# Binding a helical face of a bacterial Smr domain-containing protein

A phenylalanine ring stands at one end of the binding site on this target, a bacterial Smr domain-containing protein. The starting design, an 81-residue minibinder, lays its second and third helices across the site. All structures and outcomes here are computed predictions, and real binding may differ.

Target sequence: MSRHDRDPKRKSPPPRQTDWVAPTFQERQVDKAKRLALETGALSLDQELALAAFDRSLPQVDFHGLTRGDVPFEIDRLVRENPGRCVRIIYGHGRGIMANEVMSYVHRMQIRRNSPVLGLREDANMASVIVRVK

Starting binder: SLLREAERARDRYRRLAEADGLTPLDRRHYREIADGFAEVLEMVRRDGMTAEARDAILKYGLIISIVESGRIRRRRARRAA

Structure prediction before any mutation:
Amino acid sequence: MSRHDRDPKRKSPPPRQTDWVAPTFQERQVDKAKRLALETGALSLDQELALAAFDRSLPQVDFHGLTRGDVPFEIDRLVRENPGRCVRIIYGHGRGIMANEVMSYVHRMQIRRNSPVLGLREDANMASVIVRVK
Amino acid sequence: SLLREAERARDRYRRLAEADGLTPLDRRHYREIADGFAEVLEMVRRDGMTAEARDAILKYGLIISIVESGRIRRRRARRAA
Repeated sequence: MSRHDRDPKRKSPPPRQTDWVAPTFQERQVDKAKRLALETGALSLDQELALAAFDRSLPQVDFHGLTRGDVPFEIDRLVRENPGRCVRIIYGHGRGIMANEVMSYVHRMQIRRNSPVLGLREDANMASVIVRVK
Repeated sequence: SLLREAERARDRYRRLAEADGLTPLDRRHYREIADGFAEVLEMVRRDGMTAEARDAILKYGLIISIVESGRIRRRRARRAA
């Protein structure tokens, strides 16, 4: 049964005039961390991966609703398209079948000769892995 | 305690931001760290040591690590140039 009377807007629509919504503390902290990281210059690999865990705007692929057969194609494309960056691969909460498939594939990429994977970090909060691409 | 660590960090970085010999960038970074801990401490005073506040304190630990390693690297590069 359709619910046509439910308010479709959980969030305010964009203002029609110059009203703005102040960012939350968490949003401001993430923005500050990103700015300071850029101003700092070269980061260590561990610092890049740790900072990427804050970043909800990373290039990403989400395997919810996809199959294990999609894993090689989608990960290869994500990595090829994002040299020198961190990317996020979302496989879902817990360590189920998709999580195992993704992690196995990323580890196989990592051990290849001339691997495109510089490092990785699991992010349990978003049920994902962050990969630093060469 | 985490609260006392955050208070010490705020005070330390306020003091460091006033030091002689800092580049304008390094001084701004230290002031921003101090202001960040001050804001977290205000959240703790208002709402208690929530999980959000605890996470924010830990994130500032990463930010400190980034700022300090960058400062050391830039100082070494200036002496090498």

Each variant adds a binder mutation to the current lead, the best design so far, and is compared with it.

## Around target Leu36, Glu39 and Thr40

Problem: Binder His29, in helix 2, packs against target Leu36 and hydrogen-bonds to target Glu39. What does p.His29Phe do?

Solution: It is expected to hurt badly, leaving no reliable binding arrangement. Phenylalanine keeps a ring but has no polar atoms to offer the glutamate, which may be the cause.

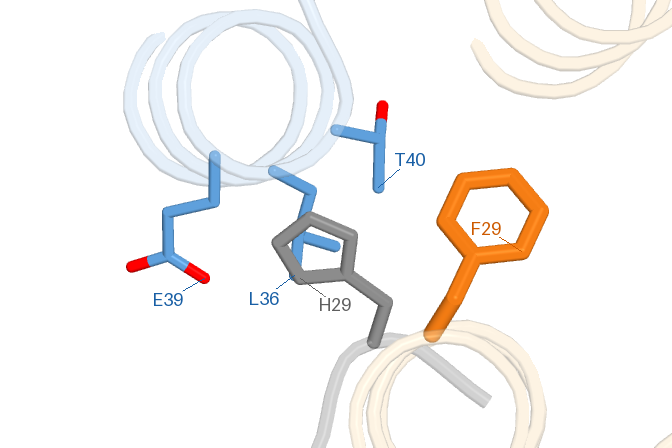
The p.His29Phe site with target Leu36, Glu39 and Thr40, showing the old side chain in gray, the new in orange and the target's residues in blue. In every panel, a dashed line is a polar contact in that particular model; the text goes by what most predictions agree on, which may be fewer bonds.

Problem: Binder Val67, in helix 3, only grazes target Thr40. How does p.Val67Tyr fare?

Solution: The modelled interface deteriorates sharply, and the binder cannot be placed with confidence. There may be too little room for so large a ring.

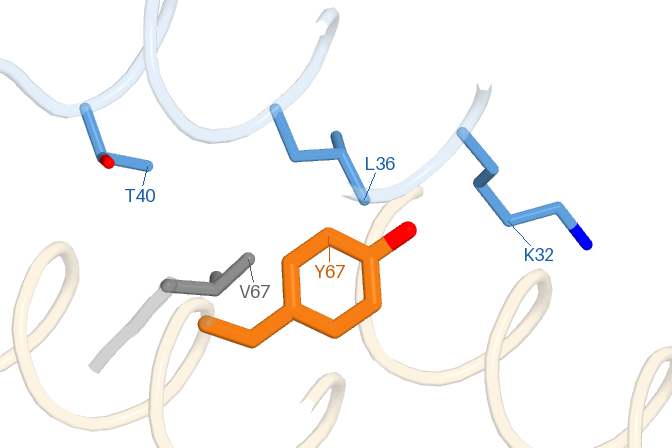
The p.Val67Tyr site with target Lys32, Leu36 and Thr40.

Problem: Further along helix 3, binder Arg73 rests on target Ala42 and hydrogen-bonds to its backbone. What follows from p.Arg73Tyr?

Solution: This is expected to hurt greatly, with no dependable pose emerging. A rigid ring probably cannot follow this target loop as a flexible arginine can.

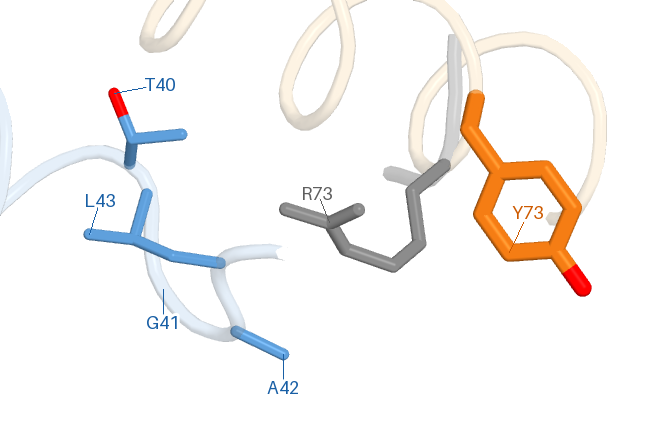
The p.Arg73Tyr variant, overlaid on the earlier design's pose, with target Thr40, Gly41, Ala42 and Leu43.

Problem: Binder His29 still meets target Leu36 and Glu39. What happens with p.His29Tyr?

Solution: The modelled interface deteriorates. Tyrosine packs on target Leu36 and Thr40 but forms no hydrogen bond to Glu39. The binder shifts, gaining packing elsewhere while losing hydrogen bonds to target Gln29 and Lys32. Both larger rings suggest that histidine's size and polarity suit this spot.

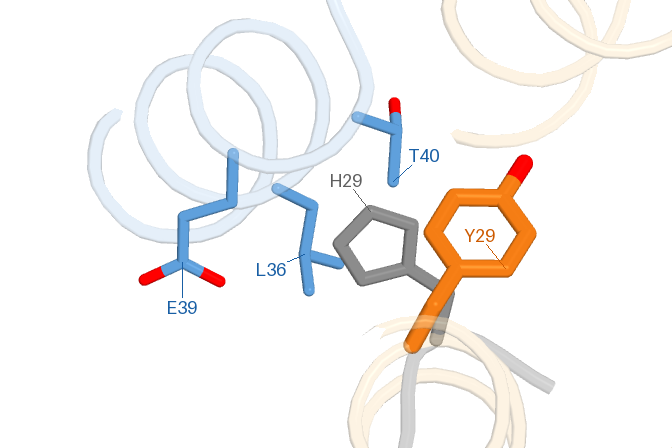
The p.His29Tyr site with target Leu36, Glu39 and Thr40.

Problem: Binder Arg28, in helix 2, forms a salt bridge with target Glu39 but lies near the like charge of target Arg35. What is the effect of p.Arg28Asp?

Solution: Little change is expected. Aspartate makes no lasting target contact, and binder Glu32 loses a backbone hydrogen bond with target Lys32. Removing both an attraction and a repulsion may roughly cancel out.

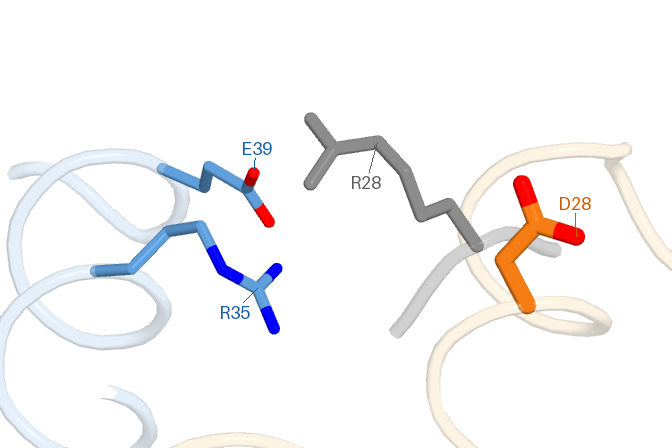
The p.Arg28Asp site with target Arg35 and Glu39.

## Target Phe25 and Gln47

Problem: Binder Val40, in helix 2, lies against target Phe25. What does p.Val40Tyr bring?

Solution: It is expected to hurt severely, and no trustworthy pose results. Aromatic rings can stack, but this one probably crowds the space that Phe25 occupies.

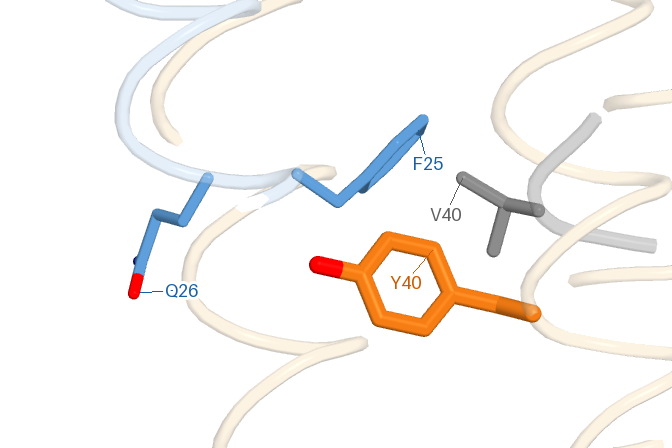
The p.Val40Tyr site with target Phe25 and Gln26.

Problem: Binder Ser69, in helix 3, hydrogen-bonds to target Gln47. How does p.Ser69Thr compare?

Solution: The modelled interface improves, and this variant becomes the current lead. Threonine keeps the hydrogen bond and adds packing on target Thr40, while binder Ile66 gains a backbone hydrogen bond with Thr40. The extra methyl group likely fills a small gap without sacrificing the hydroxyl.

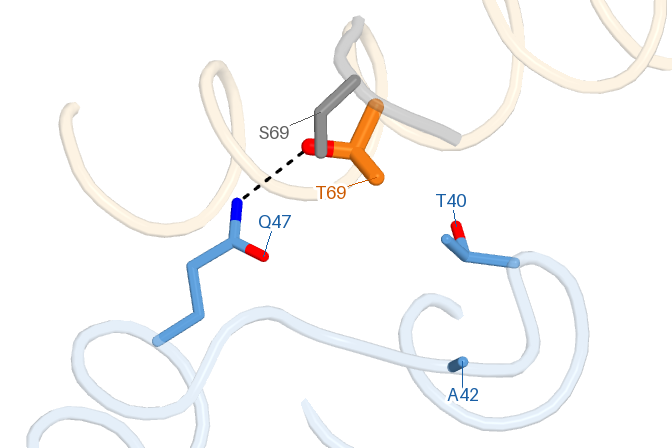
The p.Ser69Thr site with target Thr40, Ala42 and Gln47.

Problem: Binder Met43, in helix 2, packs against target Phe25. What comes of p.Met43Arg?

Solution: The modelled interface deteriorates greatly. Arginine still reaches Phe25 but brings its positive charge close to target Arg28, a likely source of repulsion. Helix 3 also exchanges contacts around target Gln29 and Thr40, losing backbone hydrogen bonds with both.

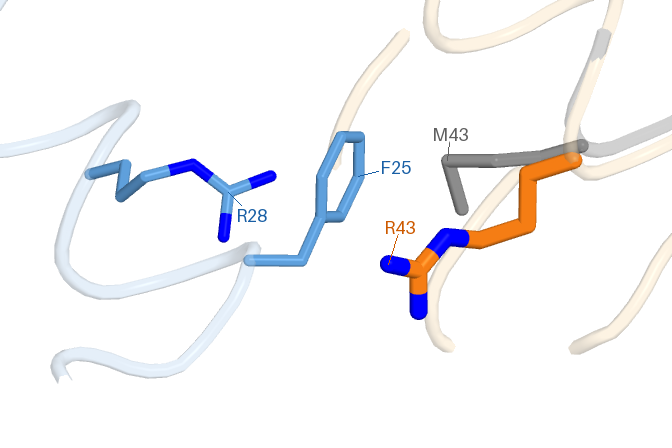
The p.Met43Arg site with target Phe25 and Arg28.

Problem: With binder Met43 still against target Phe25, what does p.Met43Ile do?

Solution: The modelled interface holds steady, and methionine stays. Isoleucine also packs on the ring, and binder Arg73 gains a hydrogen bond to the backbone of target Thr40. Either uncharged, greasy side chain seems adequate here.

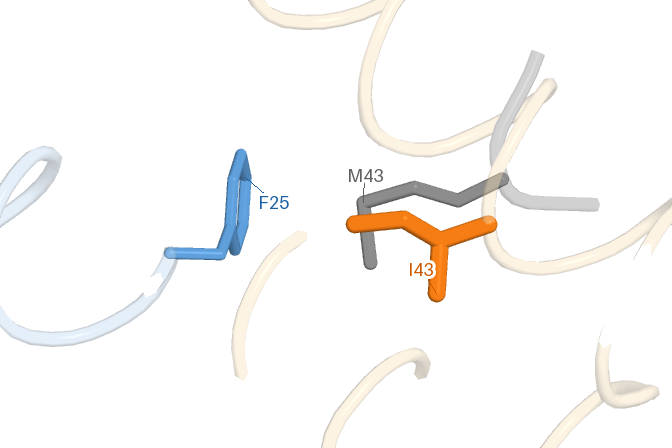
The p.Met43Ile site with target Phe25.

## Along the binder's third helix

Problem: Binder Ile66 packs among target Leu36, Ala37 and Leu43 and makes a backbone hydrogen bond with target Thr40. What results from p.Ile66Gln?

Solution: It is expected to hurt a great deal, and the binder's placement becomes uncertain. Burying a polar amide among these nonpolar side chains is probably costly.

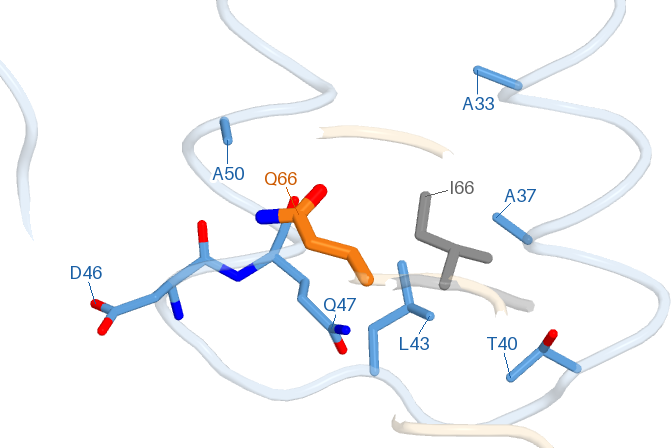
The p.Ile66Gln variant, overlaid on the earlier design's pose, with nearby target residues including Ala37, Thr40, Leu43 and Gln47.

Problem: Binder Tyr60 packs against target Gln29 and Lys32 and hydrogen-bonds to the lysine. How does p.Tyr60His turn out?

Solution: This mutation is expected to hurt. Histidine hydrogen-bonds to Gln29 but gives up the tyrosine's contacts, although binder Val67 now touches target Leu36. The smaller ring probably lacks the reach and surface to engage Lys32.

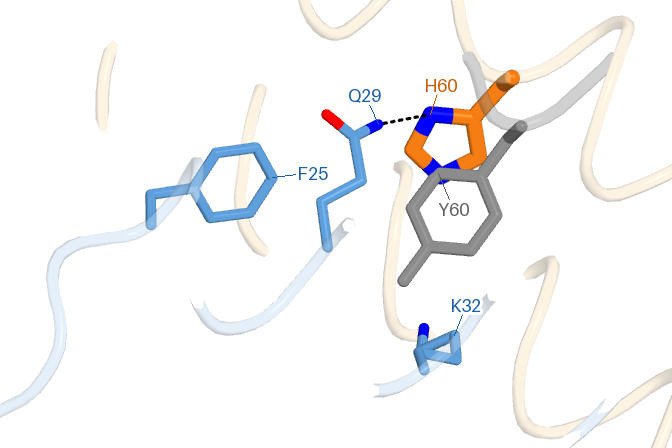
The p.Tyr60His site with target Phe25, Gln29 and Lys32.

Problem: Binder Gly70 just brushes target Thr40. What is expected of p.Gly70Trp?

Solution: The modelled interface deteriorates drastically, with no credible pose. Glycine may let the helix approach the target closely, leaving no space for tryptophan.

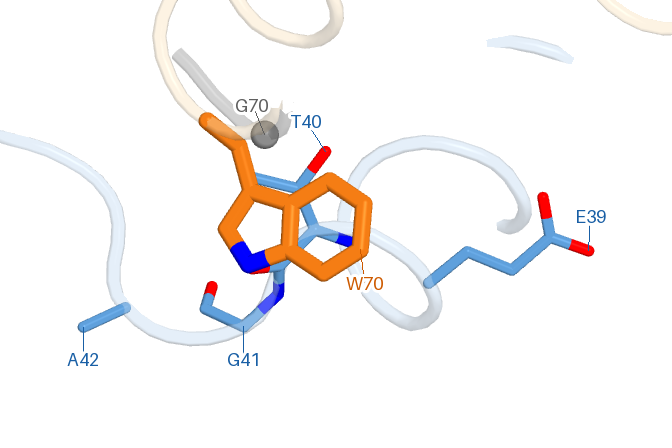
The p.Gly70Trp variant, overlaid on the earlier design's pose, with target Glu39, Thr40, Gly41 and Ala42.

Problem: Binder Lys59 lies against target Gln29 and Phe54. What does p.Lys59Leu change?

Solution: It is expected to help greatly, and the variant, which retains p.Ser69Thr, becomes the current lead. Leucine keeps both contacts and adds target Val30. Binder Leu58 now packs on target Phe54, binder Glu32 packs on target Lys32, and binder Tyr60 hydrogen-bonds to target Gln29, though backbone hydrogen bonds with target Gln29, Thr40 and Ala42 disappear. This largely nonpolar patch probably prefers a branched hydrocarbon to a charged lysine.

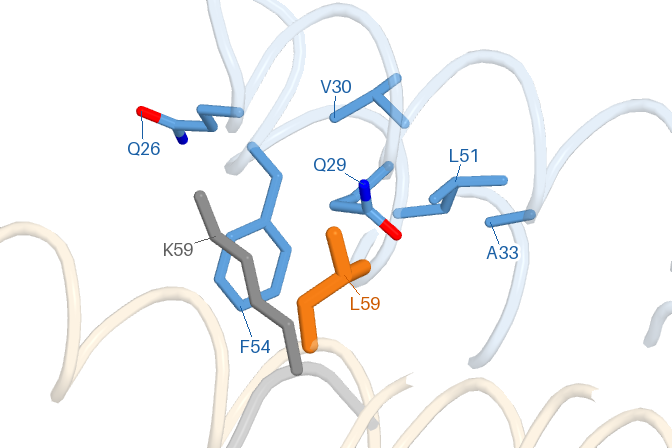
The p.Lys59Leu site with nearby target residues including Gln29, Val30, Ala33 and Phe54.

Problem: In the current lead, binder Ile66 contacts target Ala37, Thr40, Leu43 and Gln47. What is the effect of p.Ile66Val?

Solution: The modelled interface deteriorates. Valine touches the same residues, so the contacts alone do not explain this. Being one carbon smaller, it may fill the pocket less snugly.

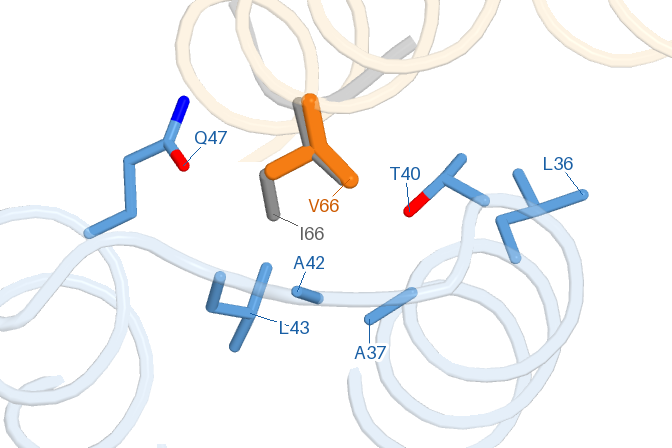
The p.Ile66Val site with nearby target residues including Ala37, Thr40, Leu43 and Gln47.

Problem: Binder Leu58 rests on target Phe54. How does p.Leu58Arg fare?

Solution: It is expected neither to help nor to hurt, and leucine remains. Arginine also packs on Phe54, perhaps using its hydrocarbon stem while its charge stays in water.

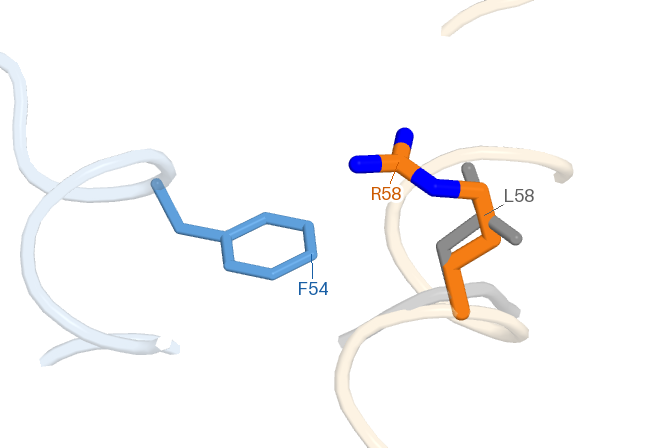
The p.Leu58Arg site with target Phe54.

## Between binder helix 2 and target Phe54

Problem: Binder Pro24, in helix 2, has no stable contact with the target. What follows from p.Pro24Arg?

Solution: The modelled interface is essentially unchanged, so proline stays. Arginine finds no steady partner either, probably because the position is too far away.

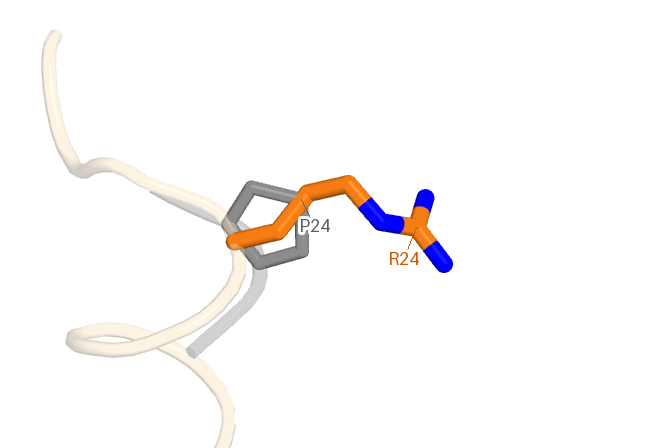
The p.Pro24Arg site, with no target residue near enough to draw.

Problem: Binder Thr50 sits in a loop without a lasting target contact. What does p.Thr50Asn do?

Solution: No appreciable change is expected, and threonine is kept. Asparagine also stays clear of the target, and either small polar residue likely suits the loop.

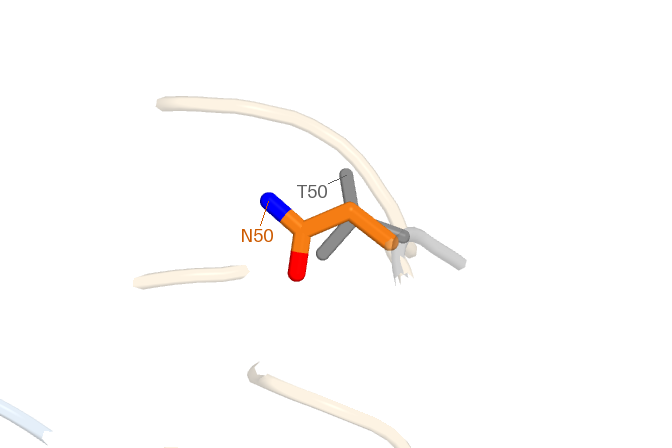
The p.Thr50Asn site, with no target residue within drawing range.

Problem: Binder Leu58 still touches target Phe54. What happens with p.Leu58Met?

Solution: The modelled interface stays level, and the current lead stands. Methionine packs on Phe54 as leucine and arginine do, suggesting that various side chains can supply this contact.

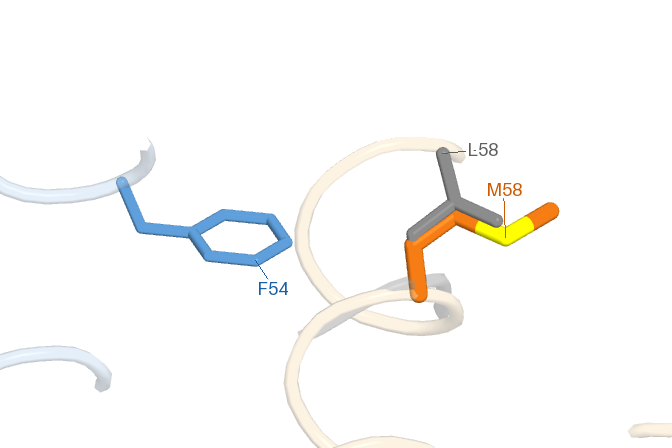
The p.Leu58Met site with target Phe54.

Problem: In the current lead, binder Val40 only skims target Phe25. How does p.Val40Ile compare?

Solution: It is expected to make little difference and is not carried forward. Isoleucine packs on Phe25, while binder Tyr60 loses its packing on target Lys32, possibly an even trade. The position seems to accept an extra carbon, though not a tyrosine ring.

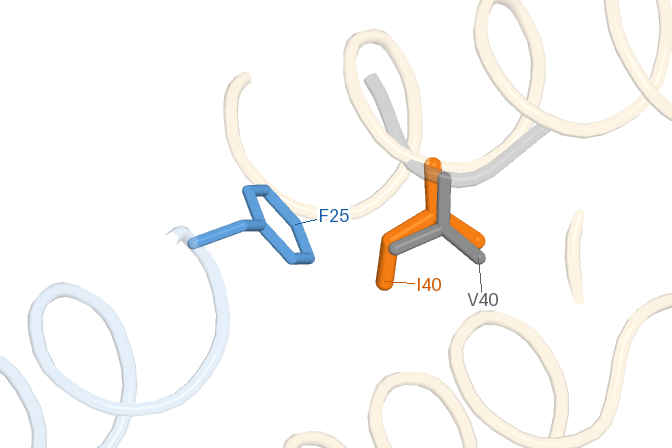
The p.Val40Ile site with target Phe25.

## The complex as a whole

The best design carries p.Ser69Thr and p.Lys59Leu. Its interface is predicted with confidence and is greatly improved over the start.

Final binder: SLLREAERARDRYRRLAEADGLTPLDRRHYREIADGFAEVLEMVRRDGMTAEARDAILLYGLIISIVETGRIRRRRARRAA

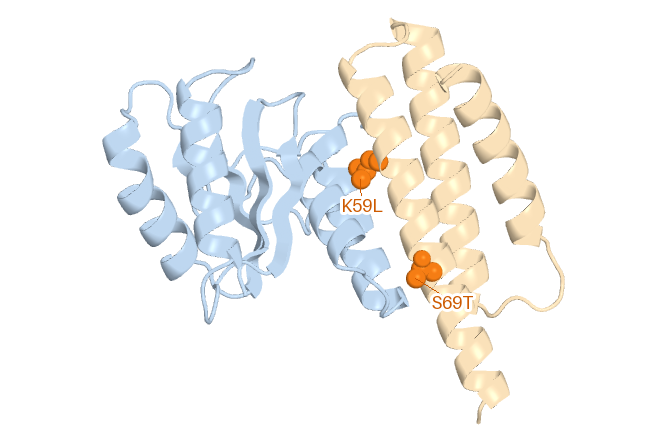
The whole final complex, with the target in pale blue, the binder in pale orange and the side chains that differ from the start as orange spheres.

## What this target wants from a binder

The predictions favor a nonpolar stripe along binder helix 3. Leucine at position 59 covers target Gln29, Val30 and Phe54, and isoleucine at 66 fits among target Ala37, Thr40, Leu43 and Gln47 better than valine or glutamine. Between them, binder Leu62 packs on target Gln47, Ala50, Leu51 and Phe54, and binder Ile63 on target Ala33, although neither was varied. Target Phe25 is best met by uncharged, moderately sized side chains: methionine or isoleucine at binder position 43, and valine or isoleucine at 40.

The favored polar residues pair hydrogen bonding with a good fit. Binder His29 serves target Glu39, binder Tyr60 serves target Gln29 and Lys32, and binder Thr69 serves target Gln47. Binder positions 24, 28, 50 and 58 tolerate the substitutions tried, with no predicted gain.

The predictions argue against large aromatic rings at binder positions 29, 40, 67, 70 and 73, a positive charge at 43 beside target Arg28, a smaller ring at 60, and a polar or smaller side chain at 66.